Interviewer: The target is an Rpn family recombination-promoting nuclease/putative transposase from the Klebsiella/Raoultella group, possibly just one domain of it.

Target sequence: DDELRASHSDILYSLQTQAGEGYIYLLIEHQSSADRHMAFRLMRYAIAAMQRHLDKGHTQLPLVIPLLFYHGRVSPWPYPMCWLAGFADPDIARRIYGEDFPLINITSTP

Starting antibody Fv, numbered sequentially along each chain: VH: EVQLQESGPSLVKPSQTLSLTCSVTGDSITFDFWSWIRKFPGNKLEYMGYILLGIITNYHPSLKSRISITRDTSKNQHYLQLSSVTTEDTATYYCANFLIPYWGEGTLVTVSA VL: DIVLTQSPATLSVTPGDSVSLSCRASQSVPSFFHWYQQKSHESPRLLIKYATTLDSGIPSRFSGSGSGTDFTLSINSVETEDFGMYFCQQSSIISSTFGGGTKLEIK

Structure prediction before any mutation:
Amino acid sequence: DDELRASHSDILYSLQTQAGEGYIYLLIEHQSSADRHMAFRLMRYAIAAMQRHLDKGHTQLPLVIPLLFYHGRVSPWPYPMCWLAGFADPDIARRIYGEDFPLINITSTP
Amino acid sequence: EVQLQESGPSLVKPSQTLSLTCSVTGDSITFDFWSWIRKFPGNKLEYMGYILLGIITNYHPSLKSRISITRDTSKNQHYLQLSSVTTEDTATYYCANFLIPYWGEGTLVTVSA
Amino acid sequence: DIVLTQSPATLSVTPGDSVSLSCRASQSVPSFFHWYQQKSHESPRLLIKYATTLDSGIPSRFSGSGSGTDFTLSINSVETEDFGMYFCQQSSIISSTFGGGTKLEIK
Repeated sequence: DDELRASHSDILYSLQTQAGEGYIYLLIEHQSSADRHMAFRLMRYAIAAMQRHLDKGHTQLPLVIPLLFYHGRVSPWPYPMCWLAGFADPDIARRIYGEDFPLINITSTP
Repeated sequence: EVQLQESGPSLVKPSQTLSLTCSVTGDSITFDFWSWIRKFPGNKLEYMGYILLGIITNYHPSLKSRISITRDTSKNQHYLQLSSVTTEDTATYYCANFLIPYWGEGTLVTVSA
Repeated sequence: DIVLTQSPATLSVTPGDSVSLSCRASQSVPSFFHWYQQKSHESPRLLIKYATTLDSGIPSRFSGSGSGTDFTLSINSVETEDFGMYFCQQSSIISSTFGGGTKLEIK
């Protein structure tokens, strides 16, 4: 979405910890309407950073901590910042995404 | 409102470890991103470091060999330890939130023999 | 390391004057920029958060402006309770630093 891209800037900080490399993803949102799915957008960016980390050859997913710094006109921020709260039924969403996805293995040997 | 309260000894001998506790009370909407700041005699302020989500720390380079910041989420407390103190560590110590800059009242710690 | 330089070191003014205090960063800082007041024998008091946002309970005669490397705290019509020290702070995720302070004192 070109209009939303023009209204923000982002910074990915790399952090070294005893457990390995992690990241803080800082999104600075300037003077745009509040995005009702901002938490999902932050998750999408965090997952992209995780994928980039794996592409470098790491075998474990890194922690990526998304932070929103909002410098717009809408105050207070009107939407939930937990991405699961954006679903029509958040309790069901927590069960779907917080538990094992089903595996239906149809590959078999005779 | 979030409230921050520092506690610990007001007098520490040189070469010992200074240990302080920050207790956080009130509205729990504040992100788990906690820091320590000190004010020296003569009113100079020094940012000491932070702990993020109880596991990620960042320390002022001049302190990193002596400082430890830790977090106990079950007690809603975080802690400062500063080892091998000298009289130059005499200061008022404050805890704060890194993102939303609420500060505690501060506690004066004097390092003397 | 980001150095914050506050100027002037001391401002001598008469109540009723309007003043501006400067804080200049050695490199561009993100939005985590704050101004504090410290009166004698008191803890620092947050005045302006995120460069421009007045903290709750702070009189409207205080305002903040600036971005990047140049930040300003303005006091319109200084009152007697405003005398004291003023500090700026920047916080990037990898470091945080304070300015050396500006003393606002009665002429």

Designer: Every structure here, and every gain, loss or tie, is estimated by computation rather than measured.

Interviewer: What happens with light-chain F32Y?

Designer: Phe32 rests against the target's Leu26 and Phe69. The substitution gives a predicted loss. The variant cannot be placed reliably, so its contacts are unknown, but a hydroxyl may be costly to bury among those nonpolar side chains.

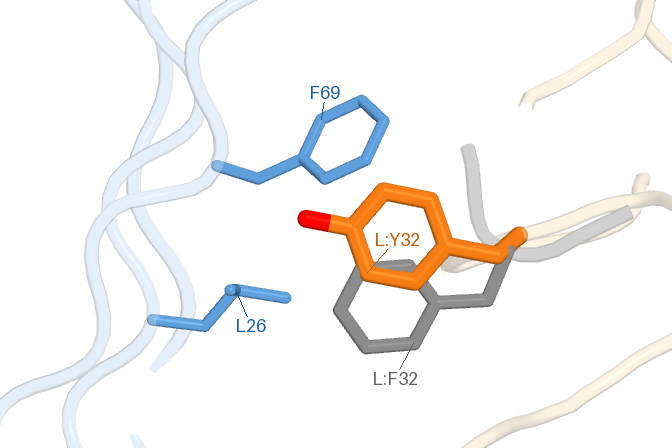
Light-chain F32Y laid onto the earlier pose near target Leu26 and Phe69, with the old side chain gray, the new one orange and target residues blue. These views use one predicted model apiece and draw its polar contacts as dashes; some don't hold up in repeat predictions, and the text doesn't count them.

Interviewer: And light-chain S31W?

Designer: Ser31 lies against target Phe69. The variant ranks about level, so the starting design remains the reference, our running best. Tryptophan reaches target Ile28 and His30 instead, while heavy-chain Ile56 replaces Leu52 on target Ile65. Contacts seem to be traded without net benefit.

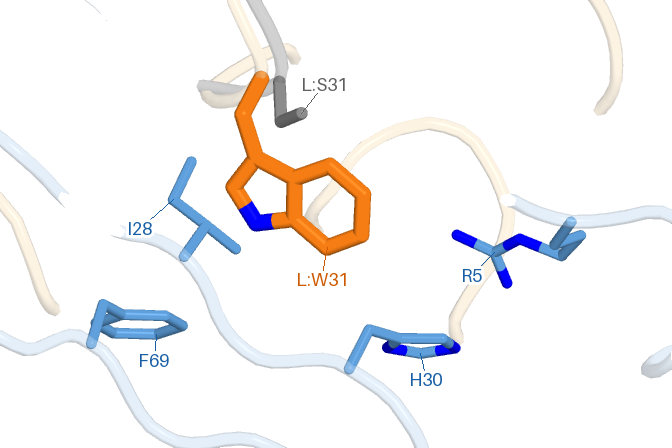
Light-chain S31W near target Ile28, His30 and Phe69, with the old binder laid onto the new pose.

Interviewer: What about heavy-chain F33L and I56V with light-chain Y50L?

Designer: Phe33 grazes target Leu67, Ile56 contacts Thr17, and Tyr50 contacts Phe69. The combination is computed to be favorable and becomes the reference. Leu33 now packs against target Leu67, Val56 against Leu15, and Leu50 against Phe69 and His71. Heavy-chain Ile100 also reaches target Phe69, although heavy-chain Phe31 and light-chain Ser31 lose contacts. Smaller hydrophobic side chains may nest better here, but no substitution can be credited alone.

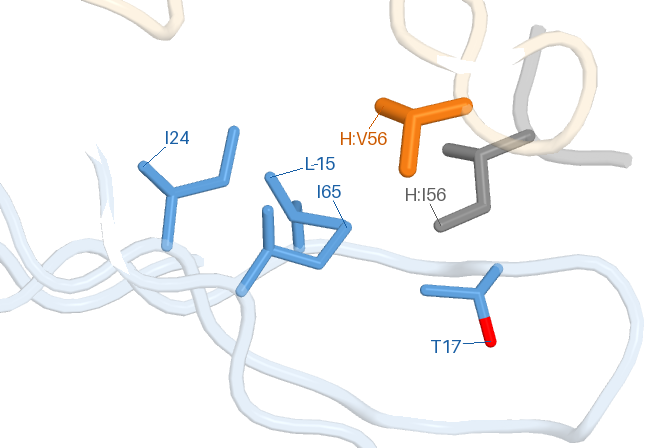
Heavy-chain I56V with target Leu15, Thr17, Ile24 and Ile65.

Interviewer: How does light-chain P30I fare?

Designer: Pro30 has no consistent contact with the target. The prediction is essentially unchanged, and the substitution is not kept. Isoleucine only brushes target Ile11, and the backbone of light-chain Ile93 gains a hydrogen bond to target Tyr13. Position 30 is probably too peripheral to matter much.

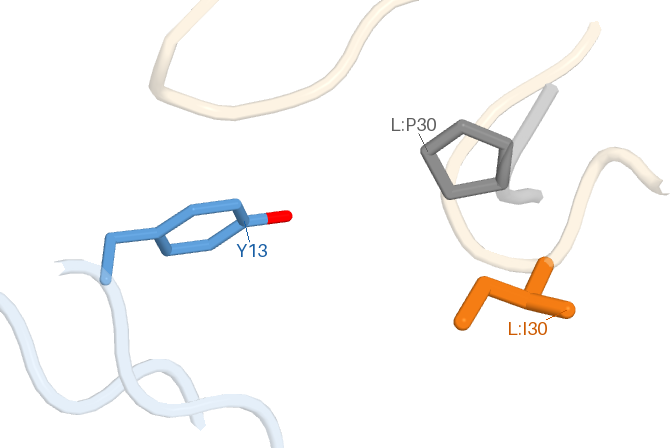
Light-chain P30I with target Tyr13.

Interviewer: What comes of heavy-chain I100V with light-chain S92D and I94L?

Designer: Ile100 sits on target Phe69, while Ser92 and Ile94 both touch target Tyr13. This is a predicted gain, and all three carry forward. The packing persists, Asp92 adds a hydrogen bond to target Tyr13, and heavy-chain Ile55 forms a backbone-to-backbone hydrogen bond with target Gln18. Carboxylates are good acceptors for a tyrosine hydroxyl, which may contribute, though the effects are not separated.

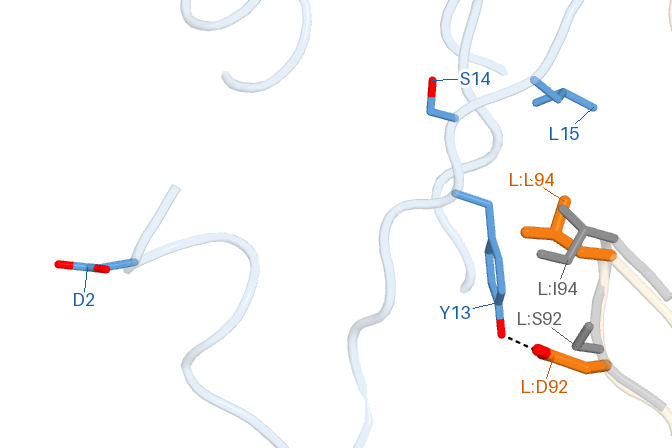
Light-chain I94L and S92D with target Asp2, Tyr13, Ser14 and Leu15.

Interviewer: Suppose we combine heavy-chain L33R with light-chain S31P and I93L.

Designer: Leu33 contacts target Leu67, Ser31 skims Ile11 and Tyr13, and Ile93 lies on Tyr13 and Ile24. The variant ranks far worse. Leu93 keeps those partners and Pro31 makes only glancing contact, but Arg33 finds no stable partner. Heavy-chain Leu52 and Val100 also lose target Ile65 and Phe69, respectively. A charge beside a hydrophobic patch is one plausible cause.

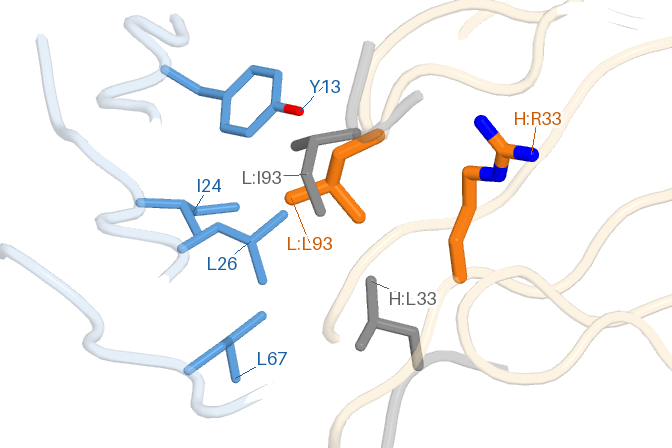
Light-chain I93L and heavy-chain L33R with target Tyr13, Ile24, Leu26 and Leu67.

Interviewer: What does heavy-chain Y50R do alone?

Designer: Tyr50 only just reaches target Ile24. Replacing it brings a large predicted loss. Arginine makes no lasting contact, and its heavy-chain neighbors suffer: Leu52 loses target Ile65, Val56 loses Thr17, and Ile55 loses its backbone bond to Gln18. The tyrosine may support their loop, CDR-H2, more than it grips the target.

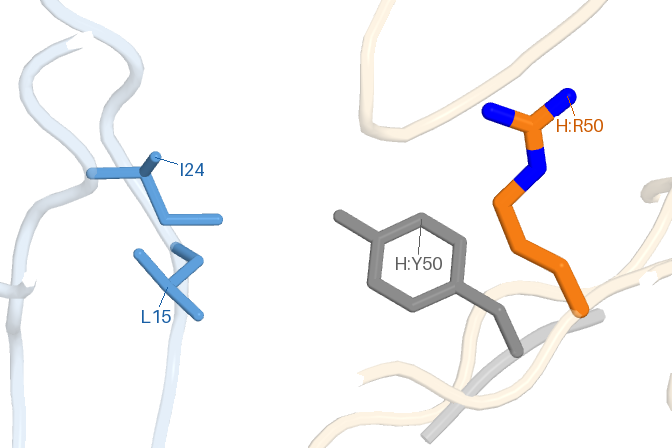
Heavy-chain Y50R with target Leu15 and Ile24.

Interviewer: How about heavy-chain L53F with light-chain L50V and I93F?

Designer: Leu53 touches target Ile65, Leu50 spans Phe69 and His71, and Ile93 meets Tyr13 and Ile24. Together they are computed to be unfavorable. Both phenylalanines add target Leu67, and Phe93 adds Leu26 too. Val50 gives up His71, which now hydrogen-bonds to light-chain Thr53. Light-chain Asp92 loses its bond to target Tyr13, and heavy-chain Val100 leaves Phe69. The added bulk may displace more useful interactions than it creates.

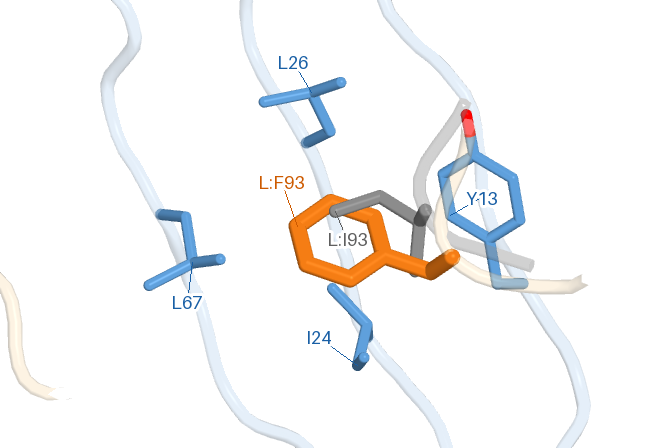
Light-chain I93F with target Tyr13, Ile24, Leu26 and Leu67.

Interviewer: And heavy-chain V56Q with light-chain T53Q and D92Q?

Designer: Val56 rests on target Leu15 and Thr17, Thr53 grazes His71, and Asp92 hydrogen-bonds to Tyr13. This variant ranks much worse. No trustworthy pose emerges, so contacts cannot explain it. Glutamine is longer than all three residues and, at heavy-chain 56, may be too polar.

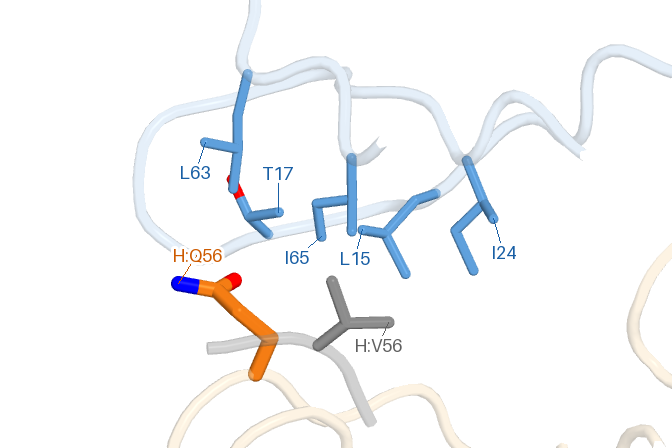
Heavy-chain V56Q with target Leu15, Thr17, Ile24, Leu63 and Ile65.

Interviewer: Where do heavy-chain L33G and L99I with light-chain D92N land?

Designer: Leu33 contacts target Leu67, Leu99 contacts Phe69, and Asp92 both packs and hydrogen-bonds with Tyr13. The result is a predicted loss. Ile99 holds on to target Phe69, but Gly33 has no side chain to offer Leu67, and Asn92 touches Tyr13 without the hydrogen bond. Either missing interaction could be responsible.

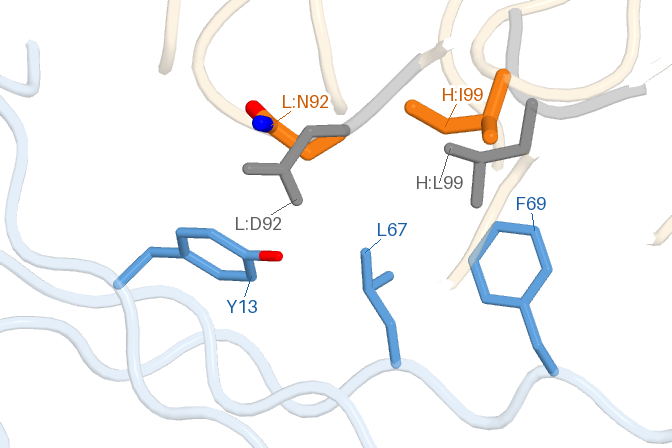
Heavy-chain L99I and light-chain D92N with target Tyr13, Leu67 and Phe69.

Interviewer: What follows from heavy-chain Y50L and G54R with light-chain I93H?

Designer: Tyr50 brushes target Ile24, the Gly54 backbone hydrogen-bonds to Gln18, and Ile93 sits on Tyr13 and Ile24. The set ranks worse, and the pose shifts. Leu50 and Arg54 make no steady contact, and His93 hardly meets target Tyr13. New contacts form, including heavy-chain Leu99 with target Leu26 and the light-chain Ser91 backbone with Tyr13, but the hydrogen bonds from heavy-chain Ile55 and light-chain Asp92 disappear. CDR-H2 may depend on the tyrosine's support or the glycine's flexibility.

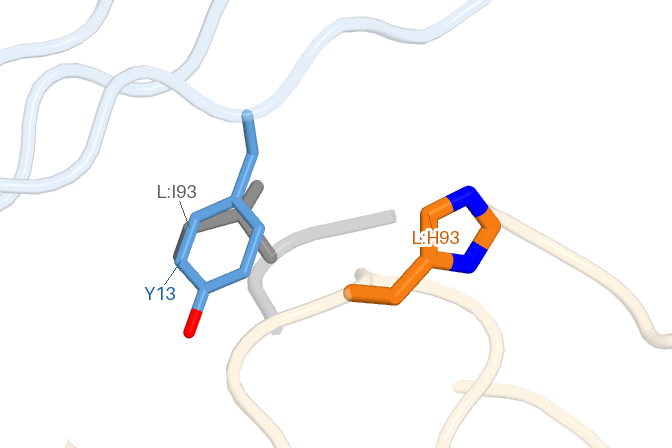
Light-chain I93H near target Tyr13, with the old binder laid onto the new pose.

Interviewer: What does heavy-chain L52F do alone?

Designer: Leu52 lies across target Ile24 and Ile65. The substitution is computed to be favorable and enters the reference. Phenylalanine keeps both contacts and extends to target Leu67, so its broad ring probably covers this hydrophobic strand surface more fully.

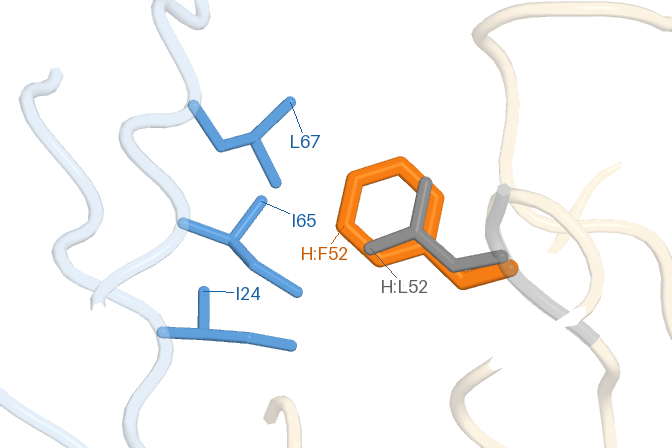
Heavy-chain L52F with target Ile24, Ile65 and Leu67.

Interviewer: And next door, heavy-chain L53I?

Designer: Leu53 packs against target Ile65. The predicted loss is large. Isoleucine still touches Ile65, but heavy-chain Phe52 loses target Leu67 and heavy-chain Ile55 stops packing against Gln18. Branching nearer the backbone may disturb the loop, despite the identical size.

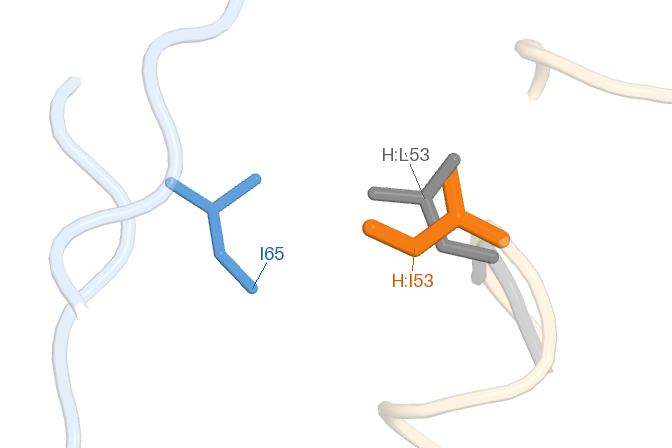
Heavy-chain L53I with target Ile65.

Interviewer: What happens with light-chain L50D?

Designer: Leu50 bridges target Phe69 and His71. The variant is computed to be strongly unfavorable. Aspartate touches and hydrogen-bonds to His71 but abandons Phe69, and light-chain Leu94 loses target Leu15. The new bond apparently cannot repay the lost hydrophobic packing.

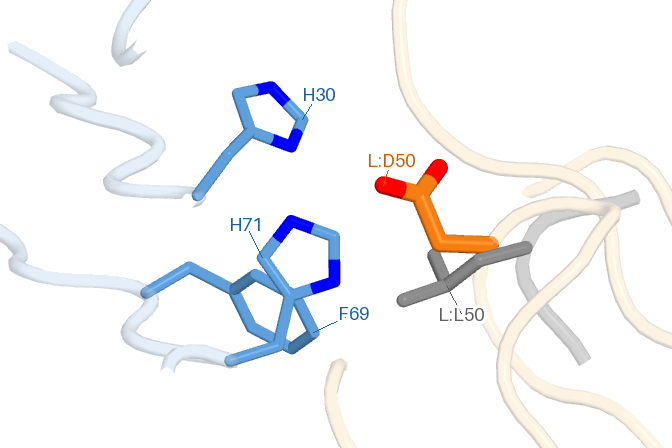
Light-chain L50D with target His30, Phe69 and His71.

Interviewer: How does heavy-chain I55F fare with light-chain D92E and I93V?

Designer: Ile55 packs against target Gln18 and Ile65 and shares a backbone bond with Gln18. Asp92 hydrogen-bonds to target Tyr13, which Ile93 also touches. The combination ranks far worse. Without a dependable pose the cause stays open, though changed side-chain lengths could upset both hydrogen-bonding sites.

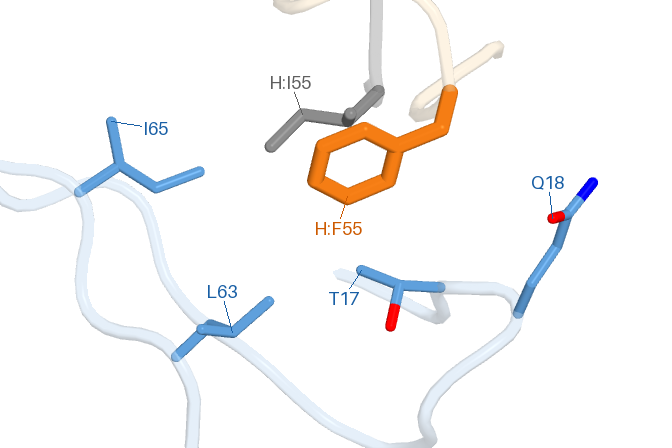
Heavy-chain I55F with target Thr17, Gln18, Leu63 and Ile65.

Interviewer: And light-chain L94S?

Designer: Leu94 covers target Tyr13 and Leu15. There is a steep predicted loss. Serine scarcely reaches Tyr13, and heavy-chain Ile55 comes away from target Ile65. A small polar residue probably leaves this hydrophobic patch uncovered.

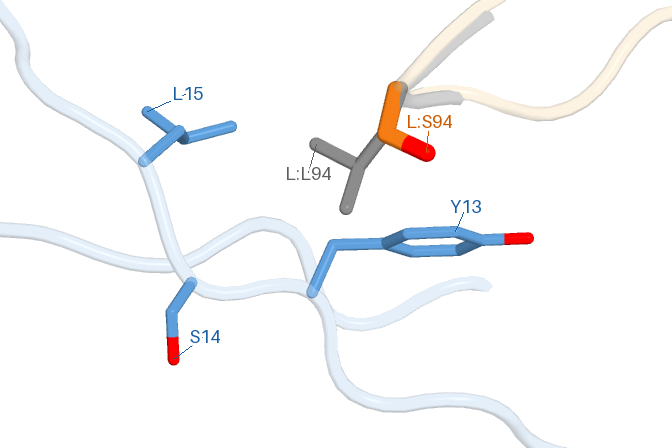
Light-chain L94S with target Tyr13, Ser14 and Leu15.

Interviewer: Which design comes out best overall?

Designer: The reference carrying heavy-chain F33L, L52F, I56V and I100V with light-chain Y50L, S92D and I94L. It ranks far better than the start, and its predicted interface is moderately confident.

Final sequences: VH: EVQLQESGPSLVKPSQTLSLTCSVTGDSITFDLWSWIRKFPGNKLEYMGYIFLGIVTNYHPSLKSRISITRDTSKNQHYLQLSSVTTEDTATYYCANFLVPYWGEGTLVTVSA VL: DIVLTQSPATLSVTPGDSVSLSCRASQSVPSFFHWYQQKSHESPRLLIKLATTLDSGIPSRFSGSGSGTDFTLSINSVETEDFGMYFCQQSDILSSTFGGGTKLEIK

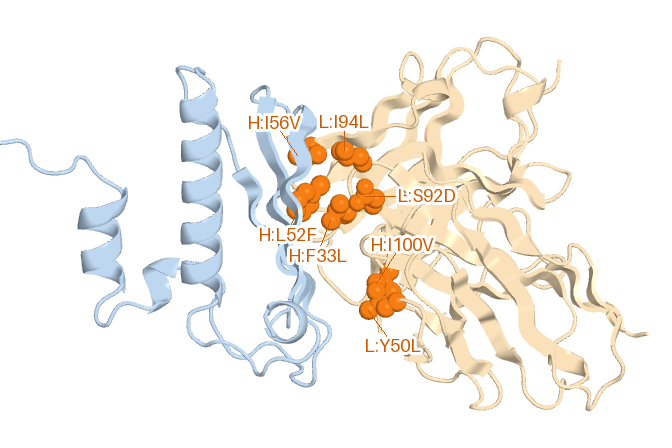
The whole final complex, with the target pale blue, the binder pale orange and side chains that differ from the start as orange spheres.

Interviewer: So what does this target want from a binder?

Designer: The predictions favor well-fitted hydrophobic cover across its strands. On the heavy chain, that means an aromatic ring at 52 over target Ile24, Ile65 and Leu67, with Leu53 and Ile55 on Ile65 and Val56 on Leu15 and Thr17. Target Phe69 draws heavy-chain Leu99 and Val100 together with light-chain Phe32 and Leu50, while light-chain Ile93 and Leu94 cover target Tyr13.

The favored polar contacts are specific: light-chain Asp92 to target Tyr13, and the heavy-chain Ile55 backbone to target Gln18. Heavy-chain Tyr50 seems worth keeping as support.

The predictions disfavor polar replacements at light-chain 32, 50 and 94, arginine at heavy-chain 50, and isoleucine at heavy-chain 53. Arginine or glycine at heavy-chain 33 and replacements for light-chain Asp92 also look risky, though they appear only in combinations. Added contacts are not enough in themselves, and bulk seems to pay only where the neighboring interactions survive.